# Side-chain swaps in a minibinder against a DNA methyltransferase-family domain

Our target is a protein containing a methylated-DNA-[protein]-cysteine S-methyltransferase DNA-binding domain. The site we are looking at is mostly helical, with aromatic and charged side chains close together.

Target sequence: MSPFTAKVIGIIRTIPPGKVMTYGQIASLAGSPRGARQVARILHSMSKKHKLPWHRVISSKGEISLKDDEQKMALQFEGVKVTNWSINLSQFQYHPDKNA

Starting 94-residue minibinder: PSGAERAAIQAAIRKLKAHLRPLVEALIDVKISVTYNKDLRRKLRTGEGGYPNPEEQLVRAIRKIAEGEKAKAVLKAKLTPLAKELARLNAMLD

Co-folded model of the target and the binder:
Amino acid sequence: MSPFTAKVIGIIRTIPPGKVMTYGQIASLAGSPRGARQVARILHSMSKKHKLPWHRVISSKGEISLKDDEQKMALQFEGVKVTNWSINLSQFQYHPDKNA
Amino acid sequence: PSGAERAAIQAAIRKLKAHLRPLVEALIDVKISVTYNKDLRRKLRTGEGGYPNPEEQLVRAIRKIAEGEKAKAVLKAKLTPLAKELARLNAMLD
């Protein structure tokens, strides 16, 4: 497992219920700011093995795919407001403390 | 609503969430399985990863995708009316 993959998995595991992170945010925190596509691939291949909260990762626009009712329902159950397939990032985006 | 009325609504919300929780957890698990098997199917079709017995594994991956899509539809049908009721109860509390 590459160091980047390990960091991505570790970051995603920390997202609390009722909060979200974006693909680009995770990629940046894992050390590769342009790695959002790779974060998506890691989620596709590693979520089952590592039991990742896949539903808590969304696009940088704060949007869920229109075909992704499952992600919407899971987030709504955790108390995340989803309006027109969009989430208010200022309210729901998780910002782990990088400087602590 | 009165204090007693609010308490009753909150109790109904907790009971409804208890019914919803296993269905939501199952929906998350099915989505992870479908996503994993779609990625595996792609790898098996392209030869990426050098998996042993790729024809046999491909049959299994296709079957698991189909089973998962059917399970998603069943779970969403059960969840939709319960999610609407939860939203209604929450609106009564503001």

The binder's first helix runs from target Phe77, past Trp54, to His44 and Lys48. Its second helix meets target Asp69, Glu70 and Met73. Every structure and outcome here is a computer prediction, with nothing measured at the bench.

At each step we swap binder residues and compare the result with the parent, the best design so far.

## L27N

We begin on the first helix, where Leu27 rests against target Glu70 and Met73. Asparagine is predicted to diminish binding, so leucine stays. Asn27 loses Met73, and binder Lys76 loses its salt bridge to Glu70. A polar amide is probably a poor partner for methionine.

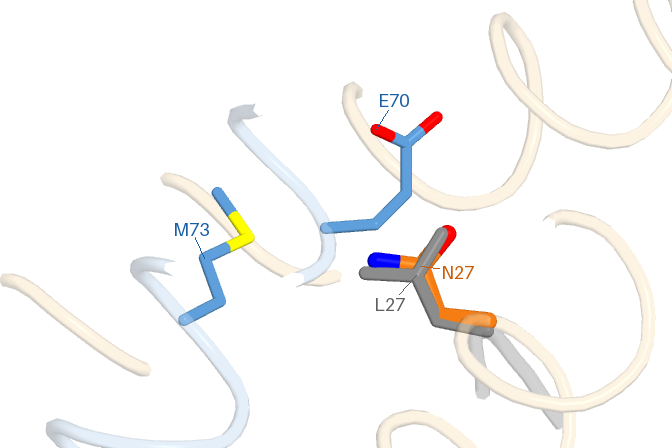
L27N beside target Glu70 and Met73, with the old side chain gray, the new one orange and target residues blue. The close-ups each come from a single predicted structure, whose polar contacts are dashed; some don't hold up in repeat predictions, and the text doesn't count them.

## L27K

Now lysine replaces that leucine beside target Glu70 and Met73. Predicted binding diminishes sharply. The binder cannot be placed reliably, so we have no contacts to read, but a positive charge seems no substitute for leucine's hydrophobic fit.

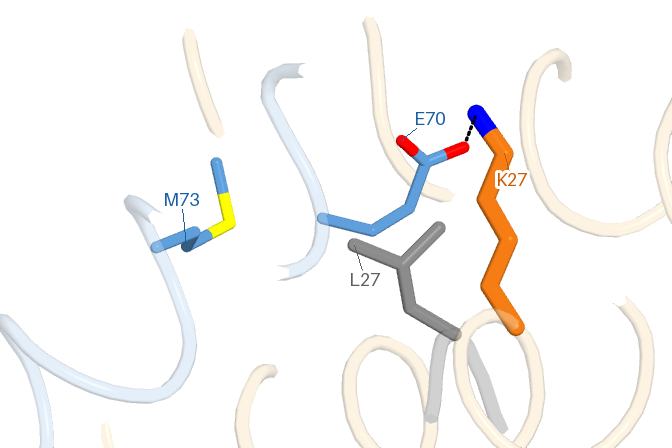
L27K with target Glu70 and Met73.

## K31H

One turn along, Lys31 touches target Trp54 and Glu70 and forms a salt bridge with Asp68. Histidine leaves predicted binding about level, and we keep the parent. His31 retains Trp54 and Glu70 without the bridge, suggesting that this charge pair is dispensable.

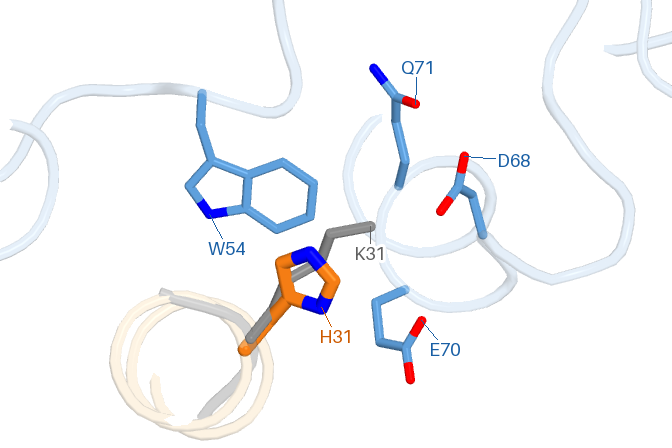
K31H among target Trp54, Asp68, Glu70 and Gln71.

## L20M

Leu20, earlier in the helix, leans on target Phe77. Methionine is predicted to boost binding and enters the parent. It meets the same ring, while binder Lys17 gains a hydrogen bond to Phe77's backbone. Perhaps the unbranched side chain lets the helix settle more comfortably.

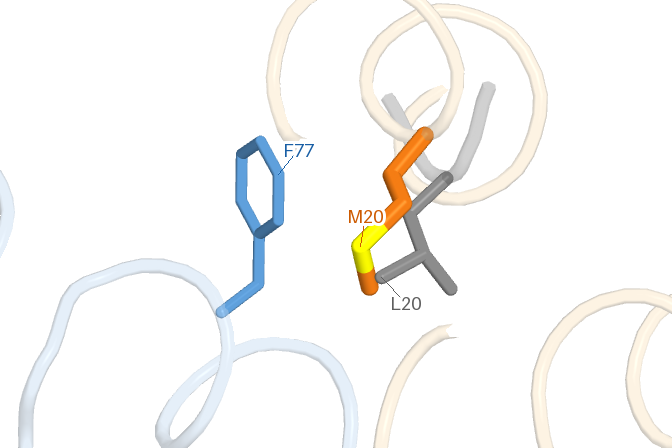
L20M next to target Phe77.

## R21K and T35Y

This step changes both ends of the interface: Arg21 touches target Phe77, and Thr35 touches target His44. Together the swaps diminish predicted binding and are dropped. Lys21 keeps Phe77, and Tyr35 reaches Trp54 as well as His44, so the contacts do not explain the loss.

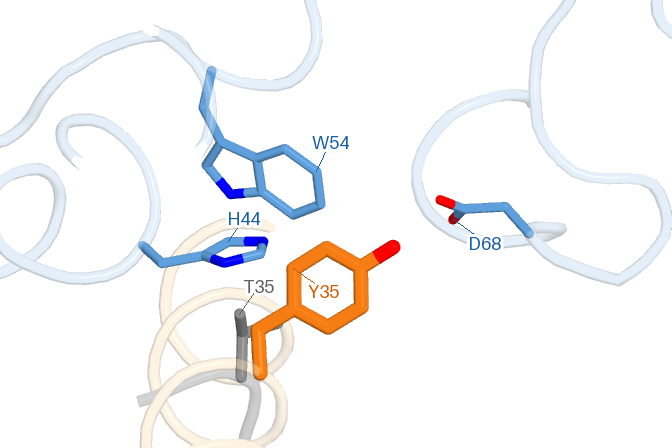
T35Y with target His44, Trp54 and Asp68.

## V24L

Val24 sits against target Ala74 and Phe77. Lengthening it to leucine is predicted to diminish binding. Leu24 trades Ala74 for Met73, while binder Leu27 and Ile28 lose target Met73 and His55, respectively. The extra bulk probably disturbs its neighbours' packing.

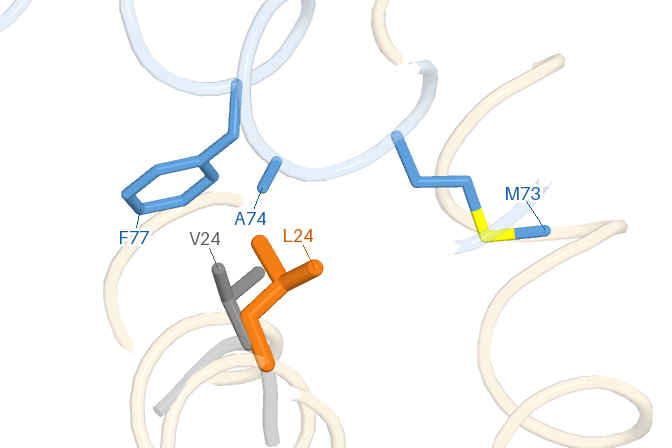
V24L among target Met73, Ala74 and Phe77.

## L27Y and K31M

In the parent, Leu27 contacts target Glu70 and Met73, while Lys31 lies along target Trp54 and pairs with Asp68 and Glu70. With both swapped, modelled binding diminishes.

The binder shifts: Tyr27 meets target Phe77, and Met31 touches Trp54, His55, Glu70 and Ala74, without salt bridges. Phe77 exchanges binder Lys17 and Arg21 for Leu79 and Ala83. The rearrangement may be the cost, though we cannot assign it to either swap.

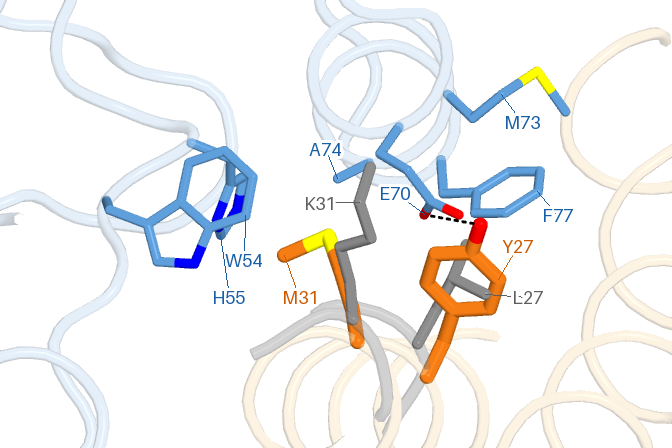
L27Y and K31M near target Trp54, Glu70 and Phe77, with the old binder overlaid on the new pose.

## R21P and I28M

Arg21 borders target Phe77, and Ile28 nestles among target Trp54, His55 and Ala74. This pair of swaps is predicted to diminish binding greatly. Pro21 makes no lasting contact, Met28 exchanges Trp54 for Glu70, and binder Lys31 also loses Trp54. Proline's tendency to break helices makes it a suspect, but it is not tested alone.

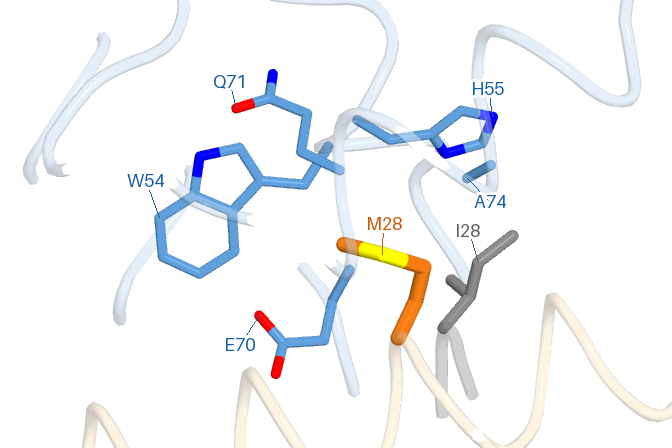
I28M with target Trp54, His55, Glu70 and Ala74.

## M20Y and K76Y

Met20 touches target Phe77. On the second helix, Lys76 touches target Met73 and forms salt bridges with Asp69 and Glu70. Tyrosines at both positions severely diminish predicted binding, leaving no trustworthy arrangement to inspect. Crowding and lost charge pairing are both plausible causes.

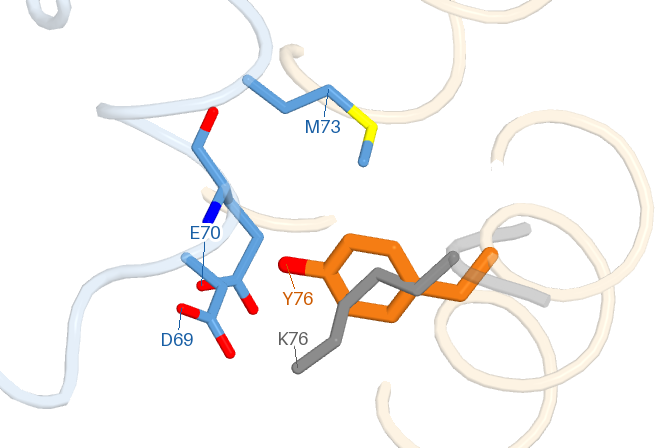
K76Y beside target Asp69, Glu70 and Met73.

## V24Y

We return to Val24, against target Ala74 and Phe77, with tyrosine. Computed binding diminishes steeply, even though Tyr24 keeps both partners and adds a hydrogen bond to target Glu78. Taken with leucine, this suggests that there is little spare room here.

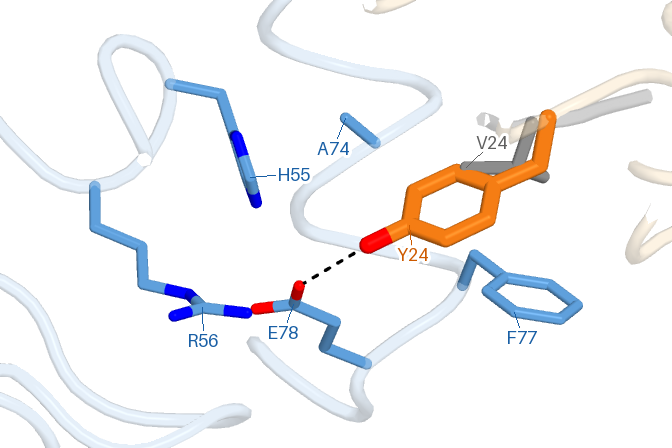
V24Y near target Ala74, Phe77 and Glu78.

## I32A

Ile32 contacts target Ser47, Lys48 and Trp54. Trimming it to alanine boosts predicted binding, so the parent now carries L20M and I32A.

Ala32 gives up Trp54, but the backbone of binder Ile28 gains a hydrogen bond to that residue, and binder Tyr36 reaches target Ser45. Less bulk probably allows a closer approach.

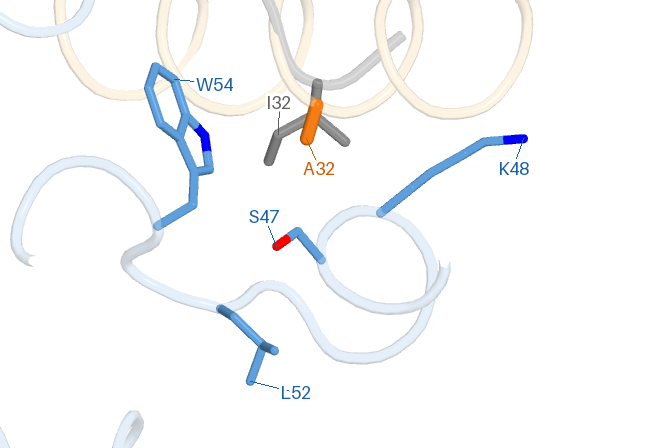
I32A among target Ser47, Lys48, Leu52 and Trp54.

## Y51H

Tyr51 lies in a binder loop with no persistent target partner. With histidine, predicted binding is essentially unchanged, and the parent stands. His51 finds no partner either, which likely explains the indifference.

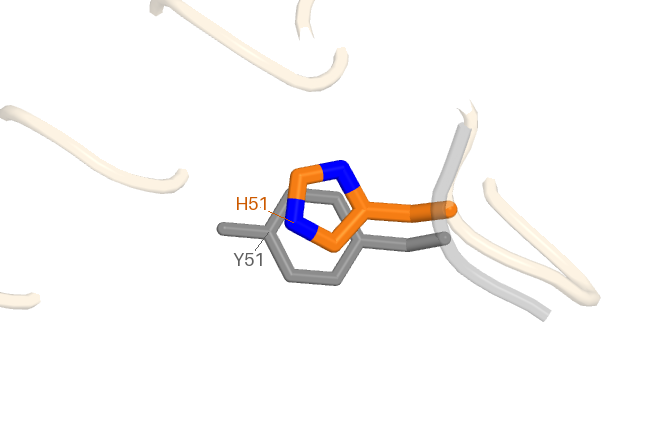
Y51H, with no target residue near enough to show.

## I28V and Y36F

Ile28 touches target Trp54, His55 and Ala74, while Tyr36 touches target Ser45 and Lys48. Modelled binding holds steady, and neither swap is kept. Val28 loses Ala74 but preserves the backbone hydrogen bond, and Phe36 keeps both partners. The removed methyl and hydroxyl groups appear to matter little.

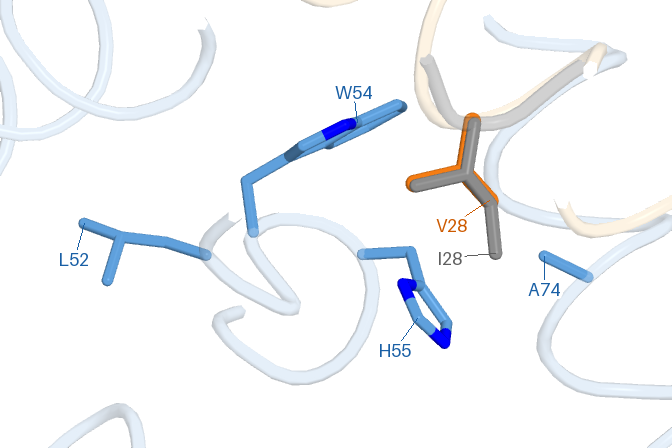
I28V with target Leu52, Trp54, His55 and Ala74.

## K31R and A32G

Lys31 meets target Trp54, Asp68 and Glu70, and Ala32 meets target Ser47 and Lys48. The double swap is predicted to diminish binding.

Arg31 keeps the salt bridges but loses its packing against Glu70, Gly32 only grazes Lys48 and Trp54, and binder Leu27 loses target Met73. Glycine may remove useful surface and loosen the helix, although arginine could contribute too.

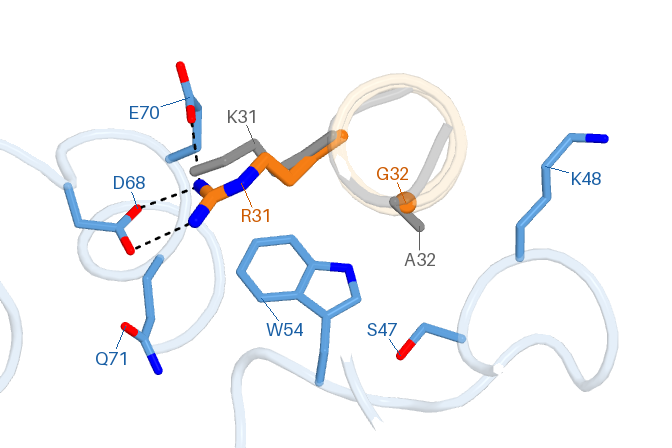
K31R and A32G near target Ser47, Lys48, Trp54, Asp68 and Glu70.

## K72L and A83L

On the second helix, Lys72 forms a salt bridge with target Glu70, while Ala83 has no regular contact. Leucines at both positions are predicted to boost binding, and both join the parent.

Leu72 still touches Glu70, without the bridge, and Leu83 reaches target Met73, Gln76 and Phe77. Binder Lys17 loses its hydrogen bond to Phe77. The added hydrophobic packing plausibly outweighs these losses, though neither swap is isolated.

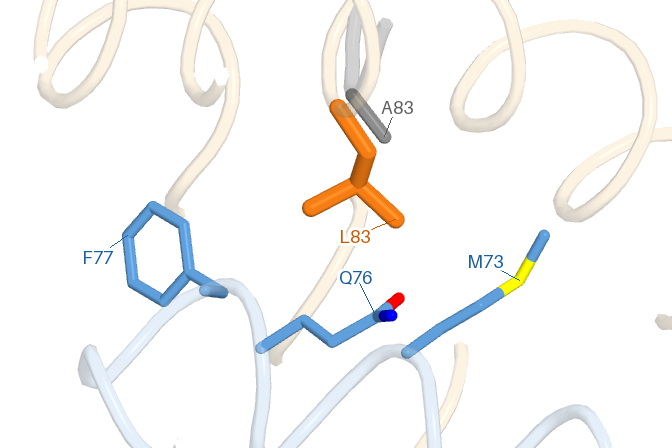
A83L beside target Met73, Gln76 and Phe77.

## I28V and T35M

Again we shorten Ile28, beside target Trp54, His55 and Ala74, this time also replacing Thr35, beside target His44. Predicted binding stays much the same, so the parent remains.

Val28 loses Ala74, Met35 adds Trp54, and binder Tyr36 gains a backbone-to-backbone hydrogen bond with His44. Binder Arg42 also approaches target Arg41, and their repulsion may offset any gain.

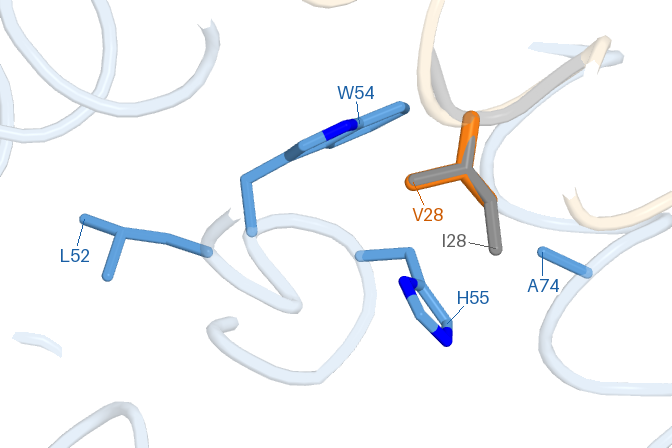
I28V amid target Leu52, Trp54, His55 and Ala74.

## A32H and L72H

Ala32 adjoins target Ser47 and Lys48, and Leu72 adjoins target Glu70. With histidine at both, predicted binding diminishes drastically.

His32 hydrogen-bonds to target Trp54 and His72 to Glu70, but binder Ile28 loses its backbone bond to Trp54 and its contact with His55. Crowding at position 32 would fit what we saw with isoleucine, though His72 may share the blame.

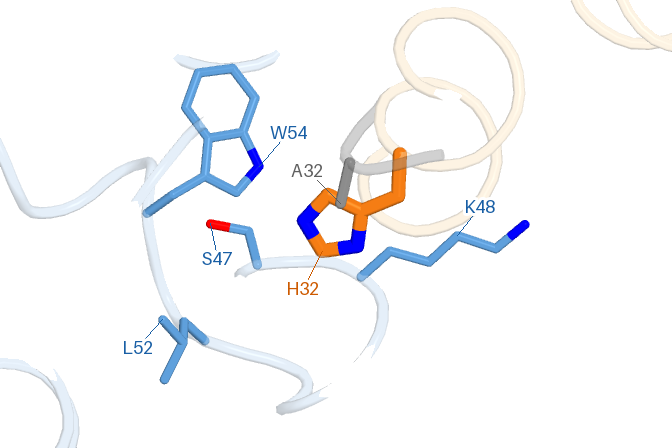
A32H with target Ser47, Lys48, Leu52 and Trp54.

## L20M, I32A, K72L and A83L together

The best design of the series carries these four swaps and is predicted to bind far better than the start.

Final sequence: PSGAERAAIQAAIRKLKAHMRPLVEALIDVKASVTYNKDLRRKLRTGEGGYPNPEEQLVRAIRKIAEGEKALAVLKAKLTPLLKELARLNAMLD

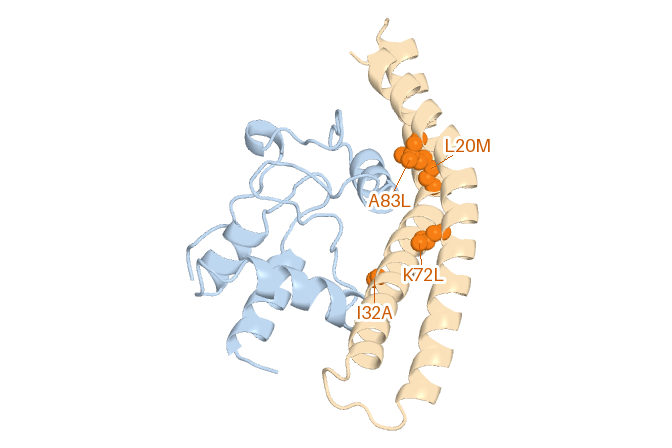
The final complex, with the target pale blue, the binder pale orange and side chains that differ from the start as orange spheres.

So what does this target want? Around its Met73 and Phe77, the predictions favor hydrophobic side chains of the appropriate size: binder Met20, compact Val24 and Leu27, with Leu83 arriving alongside Leu72. Near target Trp54, they favor isoleucine or valine at binder position 28 and a small alanine at 32, which seems to let the backbone reach the tryptophan.

Facing target Asp68, Asp69 and Glu70, the best design retains Lys31 and Lys76, although histidine is tolerated at 31 and the salt bridge from 72 appears expendable.

The predictions argue against extra bulk at 24 and polar or charged residues at 27. Less certainly, because they come in paired swaps, they disfavor proline at 21, glycine or histidine at 32, and tyrosines at 20 and 76. On this surface, an added hydrogen bond is not expected to make up for a poor fit.